User: The target is a plasmid stabilization system protein: MTGYDFHPEARFDLDEIWEFIRADNLDAADRMIAEILSRIRALVPFPGQGHRRPDLTSRPLRFILVREYLIAYAPDEKPLWVVAVMHGRRSPRVMAAILRSREGRA

The starting binder is a nanobody: QLQLVESGGGLVQAGGSMRLSCAASGFVEIVTMGWHRQAPGKQRELVAKITVWMTYIDDSVKGRFTISRDNTKNTVYLQMNSLKVEDTAVYYCAALVIRGGRIPDYWGQGTQVTVSS

Where do they meet?

Advisor: Mainly along the target's helices, from Arg11 to Arg41, and at its strand residues Tyr4 and Phe6. Numbering is sequential along each chain, not an antibody scheme. All structures and binding outcomes here are computed; none is measured.

User: What do the binder swaps T32V, T51V and M54L do?

Advisor: Thr32 grazes target Asp30, Thr51 hydrogen-bonds to it, and Met54 touches target Asp15, Trp18 and Ile33. The variant is predicted to strengthen binding and becomes the best design so far, on which new swaps build. Val32 rests against Asp30, Val51 and Leu54 meet Trp18, and binder Trp53 gains target Phe6. Better nonpolar packing may explain the shared gain.

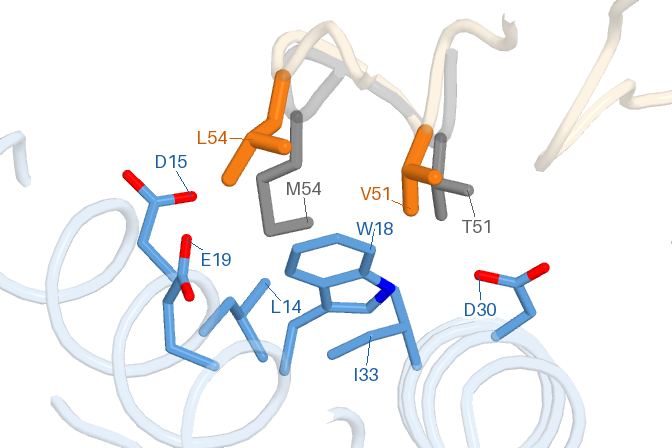
M54L and T51V near target Trp18 and Asp30, with old side chains gray, new ones orange and target residues blue. These views use one predicted model apiece and draw its polar contacts as dashes; a bond that most other predictions lack is treated as absent in the text.

User: What about E29Y, V32K and Y56M?

Advisor: Glu29 hydrogen-bonds to target Tyr4 and pairs with Arg41, Val32 touches target Asp30, and Tyr56 lies against target Trp18, Arg22 and Leu26. Predicted affinity is far lower. No reliable pose emerges, so contacts cannot explain why.

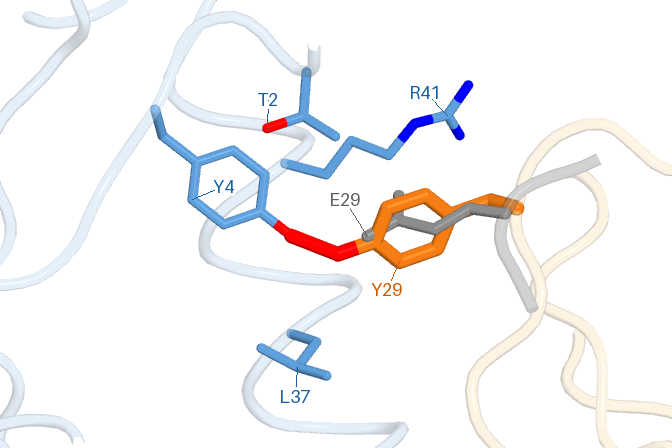
E29Y beside target Tyr4 and Arg41.

User: And V31I, V32N and W53D?

Advisor: Val31 touches target Ala34 and Leu37, Val32 target Asp30, and Trp53 target Phe6, Arg11 and Leu14. This is computed to be highly unfavorable. Ile31 keeps its partners and Asn32 hydrogen-bonds to Asp30. Asp53 forms a salt bridge with Arg11, but losing the ring and approaching negatively charged target Asp15 probably cost more.

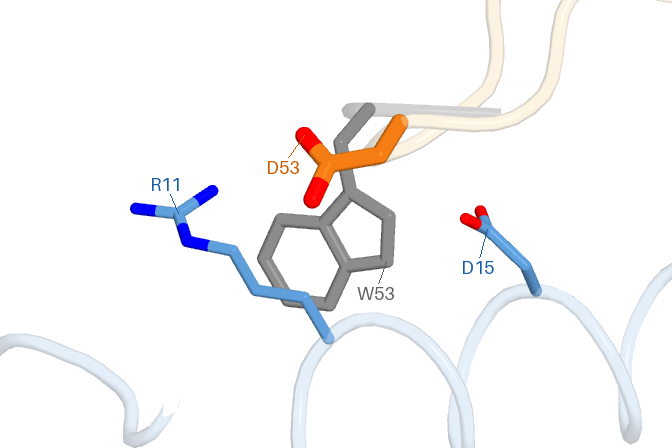
W53D near target Arg11 and Asp15, with the old binder laid onto the new pose.

User: How do E29W, W53Y and L54R fare?

Advisor: Glu29 bonds with target Tyr4 and Arg41, Trp53 covers target Phe6, Arg11 and Leu14, and Leu54 meets target Asp15 and Trp18. The variant is expected to reduce affinity sharply. Trp29 packs without those bonds and Tyr53 keeps only Arg11, losses that apparently outweigh Arg54's new salt bridge to target Glu19.

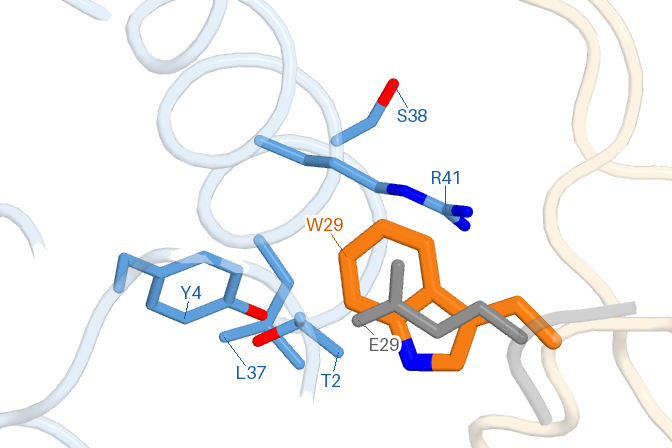
E29W near target Tyr4, Leu37 and Arg41.

User: What does V31L do alone?

Advisor: Val31, in CDR1, sits against target Ala34 and Leu37. Leucine is far inferior by the score. It keeps both partners, but binder Ile98 loses Leu37 and other contacts shift, suggesting that the longer side chain disturbs a close fit.

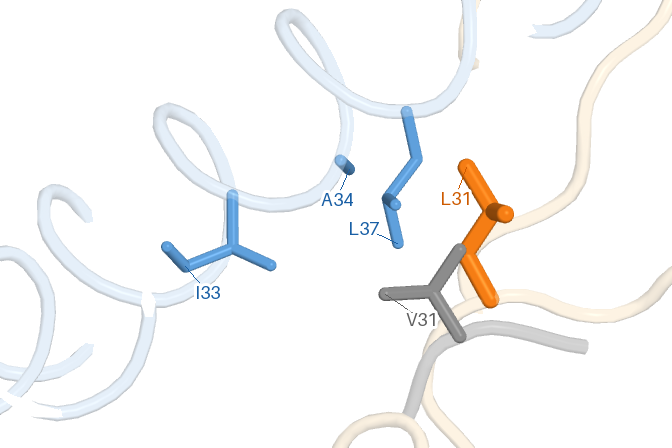
V31L beside target Ile33, Ala34 and Leu37.

User: And V32L, V51Q and Y56F?

Advisor: Val32 touches target Asp30, Val51 target Trp18, and Tyr56 target Trp18, Arg22 and Leu26. Together the swaps are predicted to weaken binding greatly. Leu32 keeps Asp30, Phe56 loses Leu26, and Gln51 moves to target Ile33 and Leu37. Binder Glu29 also loses its hydrogen bond. Larger residues at 32 and 51 may displace the binder.

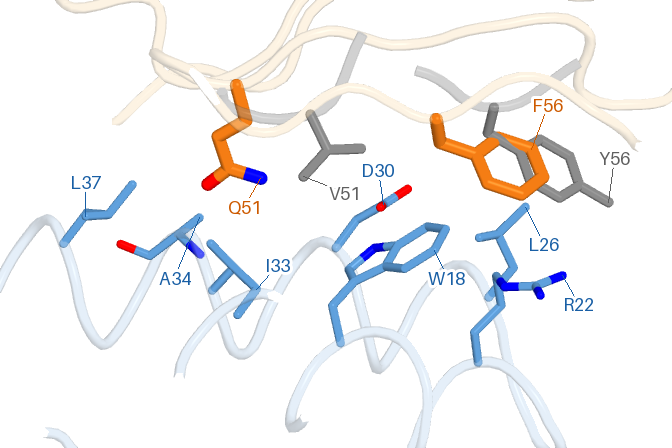
Y56F and V51Q near target Trp18, Arg22, Ile33 and Leu37.

User: What about T55P?

Advisor: Thr55, in CDR2, has no stable contact with the target. The swap is computed to be favorable and is carried forward. Proline has none either, but binder Val51 gains target Ile33. It may stiffen the loop in a useful shape.

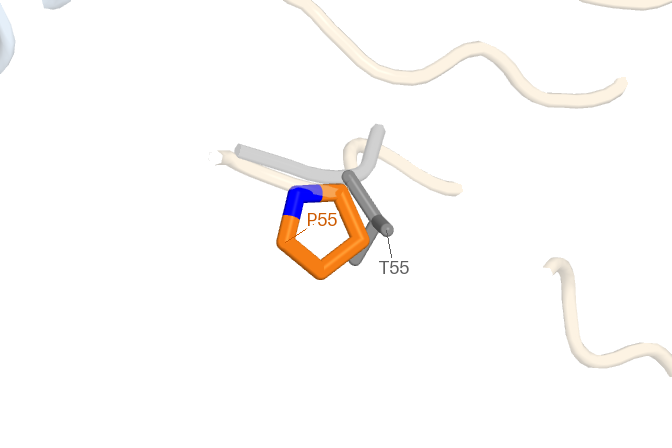
T55P, with no target residue close enough to draw.

User: How about V51T, W53F and L54M?

Advisor: Val51 and Leu54 share target Trp18, with Val51 also on Ile33. Trp53 covers target Phe6, Arg11 and Leu14 and hydrogen-bonds to Asp15. Predicted affinity is much lower than for the best design so far. Thr51 only grazes the target, Met54 leaves Trp18, and Phe53 loses Phe6 and the hydrogen bond. CDR2's grip probably loosens.

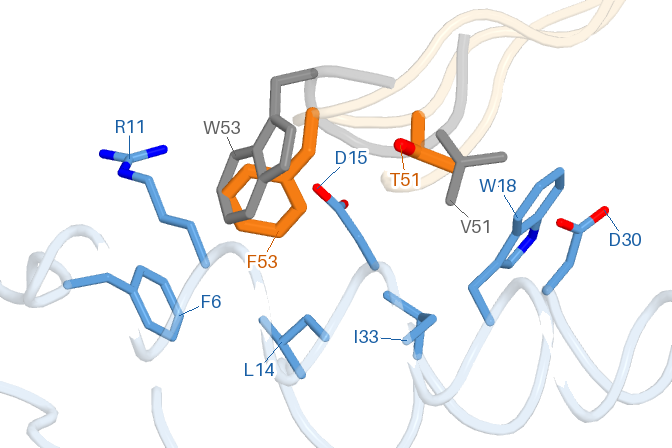
W53F and V51T near target Phe6, Asp15 and Trp18.

User: And V32K by itself?

Advisor: Val32 rests on target Asp30. Lysine is expected to reduce affinity greatly. Despite its opposite charge, it hardly meets Asp30, while binder Val51 loses target Ile33 and binder Tyr56 loses target Arg22. A long, charged side chain seems to fit poorly.

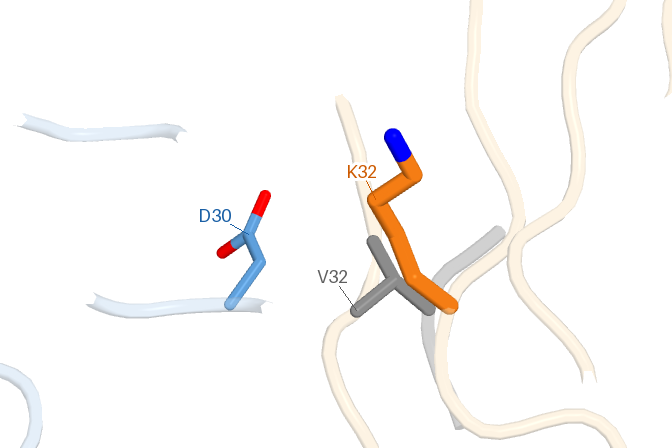
V32K beside target Asp30.

User: What do V28G, Y56F and R99L do?

Advisor: Val28 and Arg99 make no lasting contact, while Tyr56 lies against target Trp18, Arg22 and Leu26. The variant is superior by the score and becomes the best design so far. Phe56 keeps those partners, so the hydroxyl looks dispensable. Gly28 and Leu99 acquire none, leaving the gain unexplained by contacts.

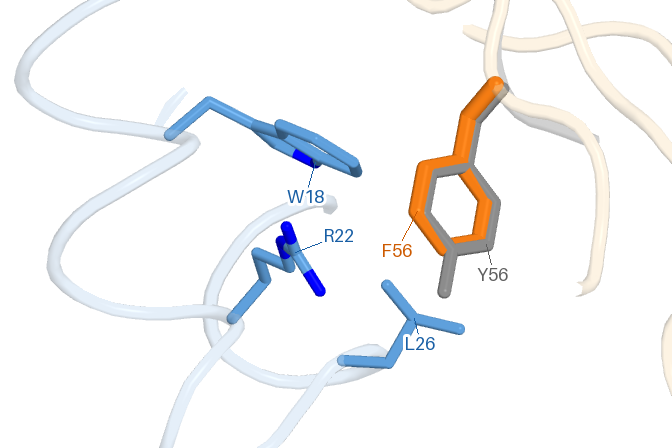
Y56F beside target Trp18, Arg22 and Leu26.

User: What about V32Y, K49V and L96I?

Advisor: All the old residues meet target Asp30, Lys49 through a salt bridge, and Leu96 also touches target Arg31. This is computed to be strongly unfavorable. Crowding or the lost charge could matter, but there is no trustworthy pose to judge from.

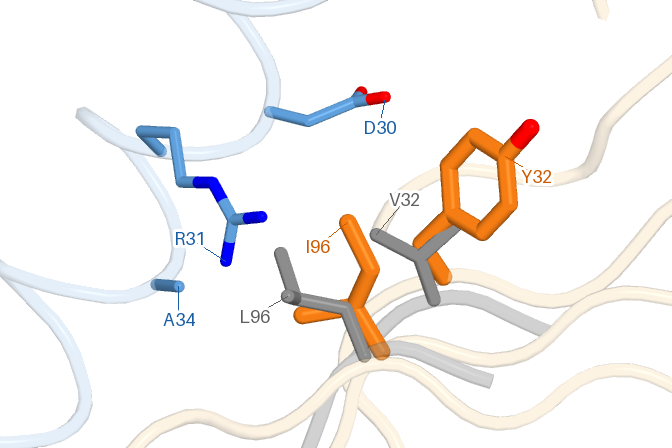
L96I and V32Y near target Asp30, Arg31 and Ala34.

User: And G28A, L54R and F56Y?

Advisor: Gly28 has no stable partner, Leu54 touches target Asp15 and Trp18, and Phe56 target Trp18, Arg22 and Leu26. Predicted affinity is about unchanged, and the swaps are not kept. Ala28 and Tyr56 behave like their predecessors. Arg54 trades leucine's contacts for a salt bridge to target Glu19, perhaps an even exchange.

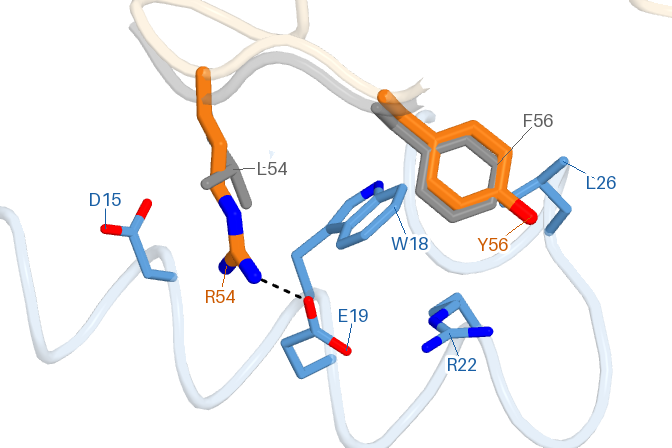
F56Y and L54R near target Trp18, Glu19 and Arg22.

User: How does E29N fare?

Advisor: Glu29 touches target Thr2, hydrogen-bonds to Tyr4 and pairs with Arg41. The swap is predicted to weaken binding. Asn29 merely rests against Arg41, probably lacking the reach and charge for those bonds.

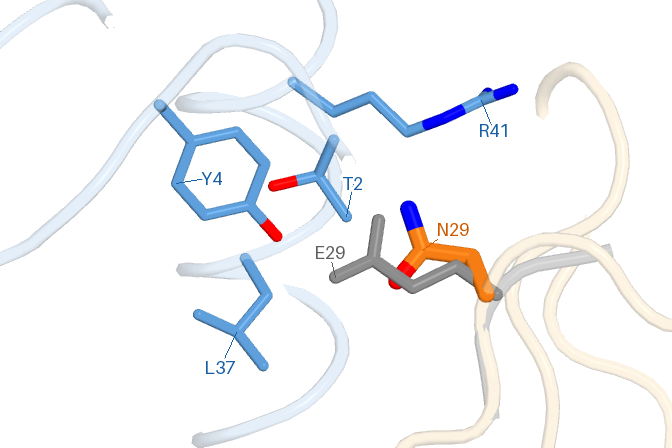
E29N near target Thr2, Tyr4 and Arg41.

User: What about V31E, F56P and G100R?

Advisor: Val31 meets target Ala34 and Leu37, Phe56 covers target Trp18, Arg22 and Leu26, and Gly100 brushes target Ser38. The variant is far inferior by the score. Its pose is uncertain, so a buried charge at 31 or the missing ring at 56 are only possible causes.

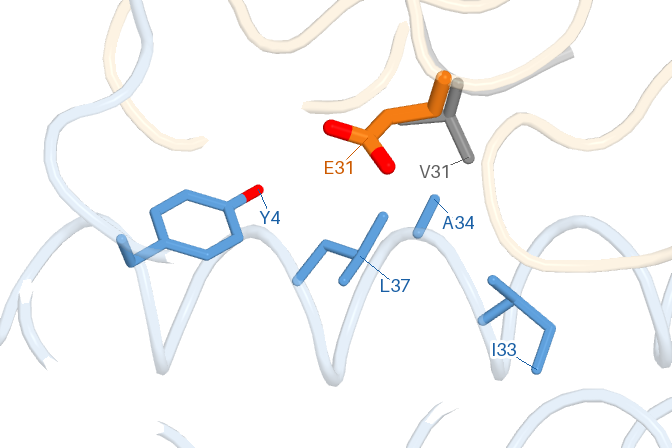
V31E near target Ala34 and Leu37, with the variant laid onto the earlier design's pose.

User: And F56Y, L96F and D105N?

Advisor: Phe56 touches target Trp18, Arg22 and Leu26. In CDR3, Leu96 meets target Asp30 and Arg31, and Asp105 pairs with that arginine. Predicted affinity is far lower. Tyr56 loses Leu26, Phe96 and Asn105 lose Arg31, and binder Ile103's backbone hydrogen bond to it disappears. Releasing Arg31 is a likely cause.

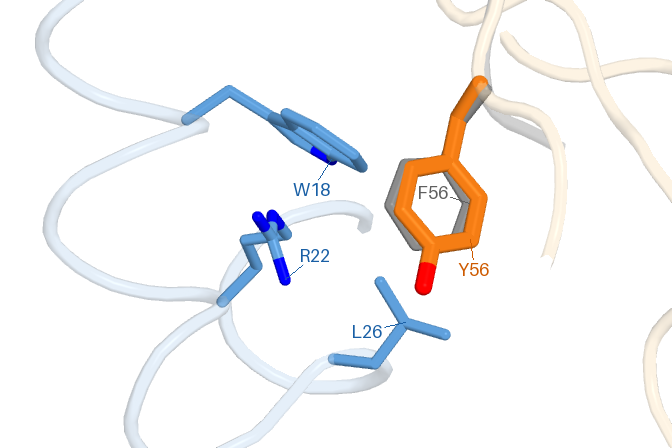
F56Y beside target Trp18, Arg22 and Leu26.

User: What does W53F do alone?

Advisor: Trp53 spans target Phe6, Arg11 and Leu14 and hydrogen-bonds to Asp15. The swap is expected to reduce affinity. Phe53 retains only Arg11, presumably because its ring is smaller and has no hydrogen-bond donor.

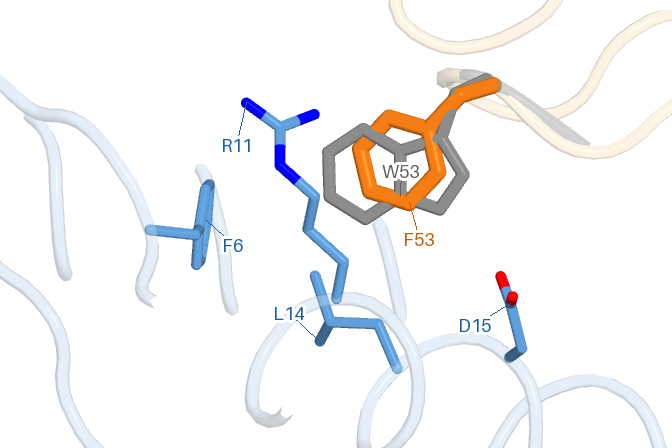
W53F near target Phe6, Arg11, Leu14 and Asp15.

User: Which design is best overall?

Advisor: The one carrying V28G, T32V, T51V, M54L, T55P, Y56F and R99L, with predicted affinity far above the start: QLQLVESGGGLVQAGGSMRLSCAASGFGEIVVMGWHRQAPGKQRELVAKIVVWLPFIDDSVKGRFTISRDNTKNTVYLQMNSLKVEDTAVYYCAALVILGGRIPDYWGQGTQVTVSS

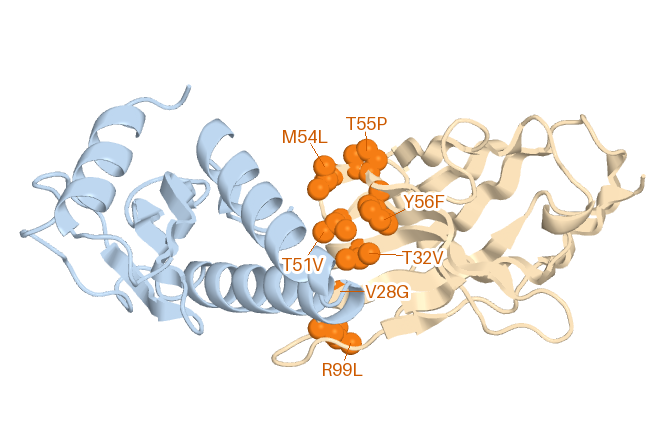
The whole final complex, target pale blue and binder pale orange, with side chains that differ from the start as orange spheres.

User: What does this target want from a binder?

Advisor: The predictions favor glutamate at 29 for target Tyr4 and Arg41, compact valine at 31 for target Ala34 and Leu37, and tryptophan at 53 for target Phe6, Arg11, Leu14 and Asp15. Single swaps support each, as they do proline at 55 and valine over lysine at 32.

Grouped swaps suggest, less firmly, nonpolar Val51 and Leu54 and an aromatic ring at 56 around target Trp18, though 54 can tolerate arginine. They also favor keeping binder Lys49 and Asp105 opposite target Asp30 and Arg31, with binder Leu96 alongside.

The predictions argue against longer side chains at 31 or 32, a smaller ring at 53, and giving up existing salt bridges. A nearby opposite charge alone is no reason to sacrifice close nonpolar packing.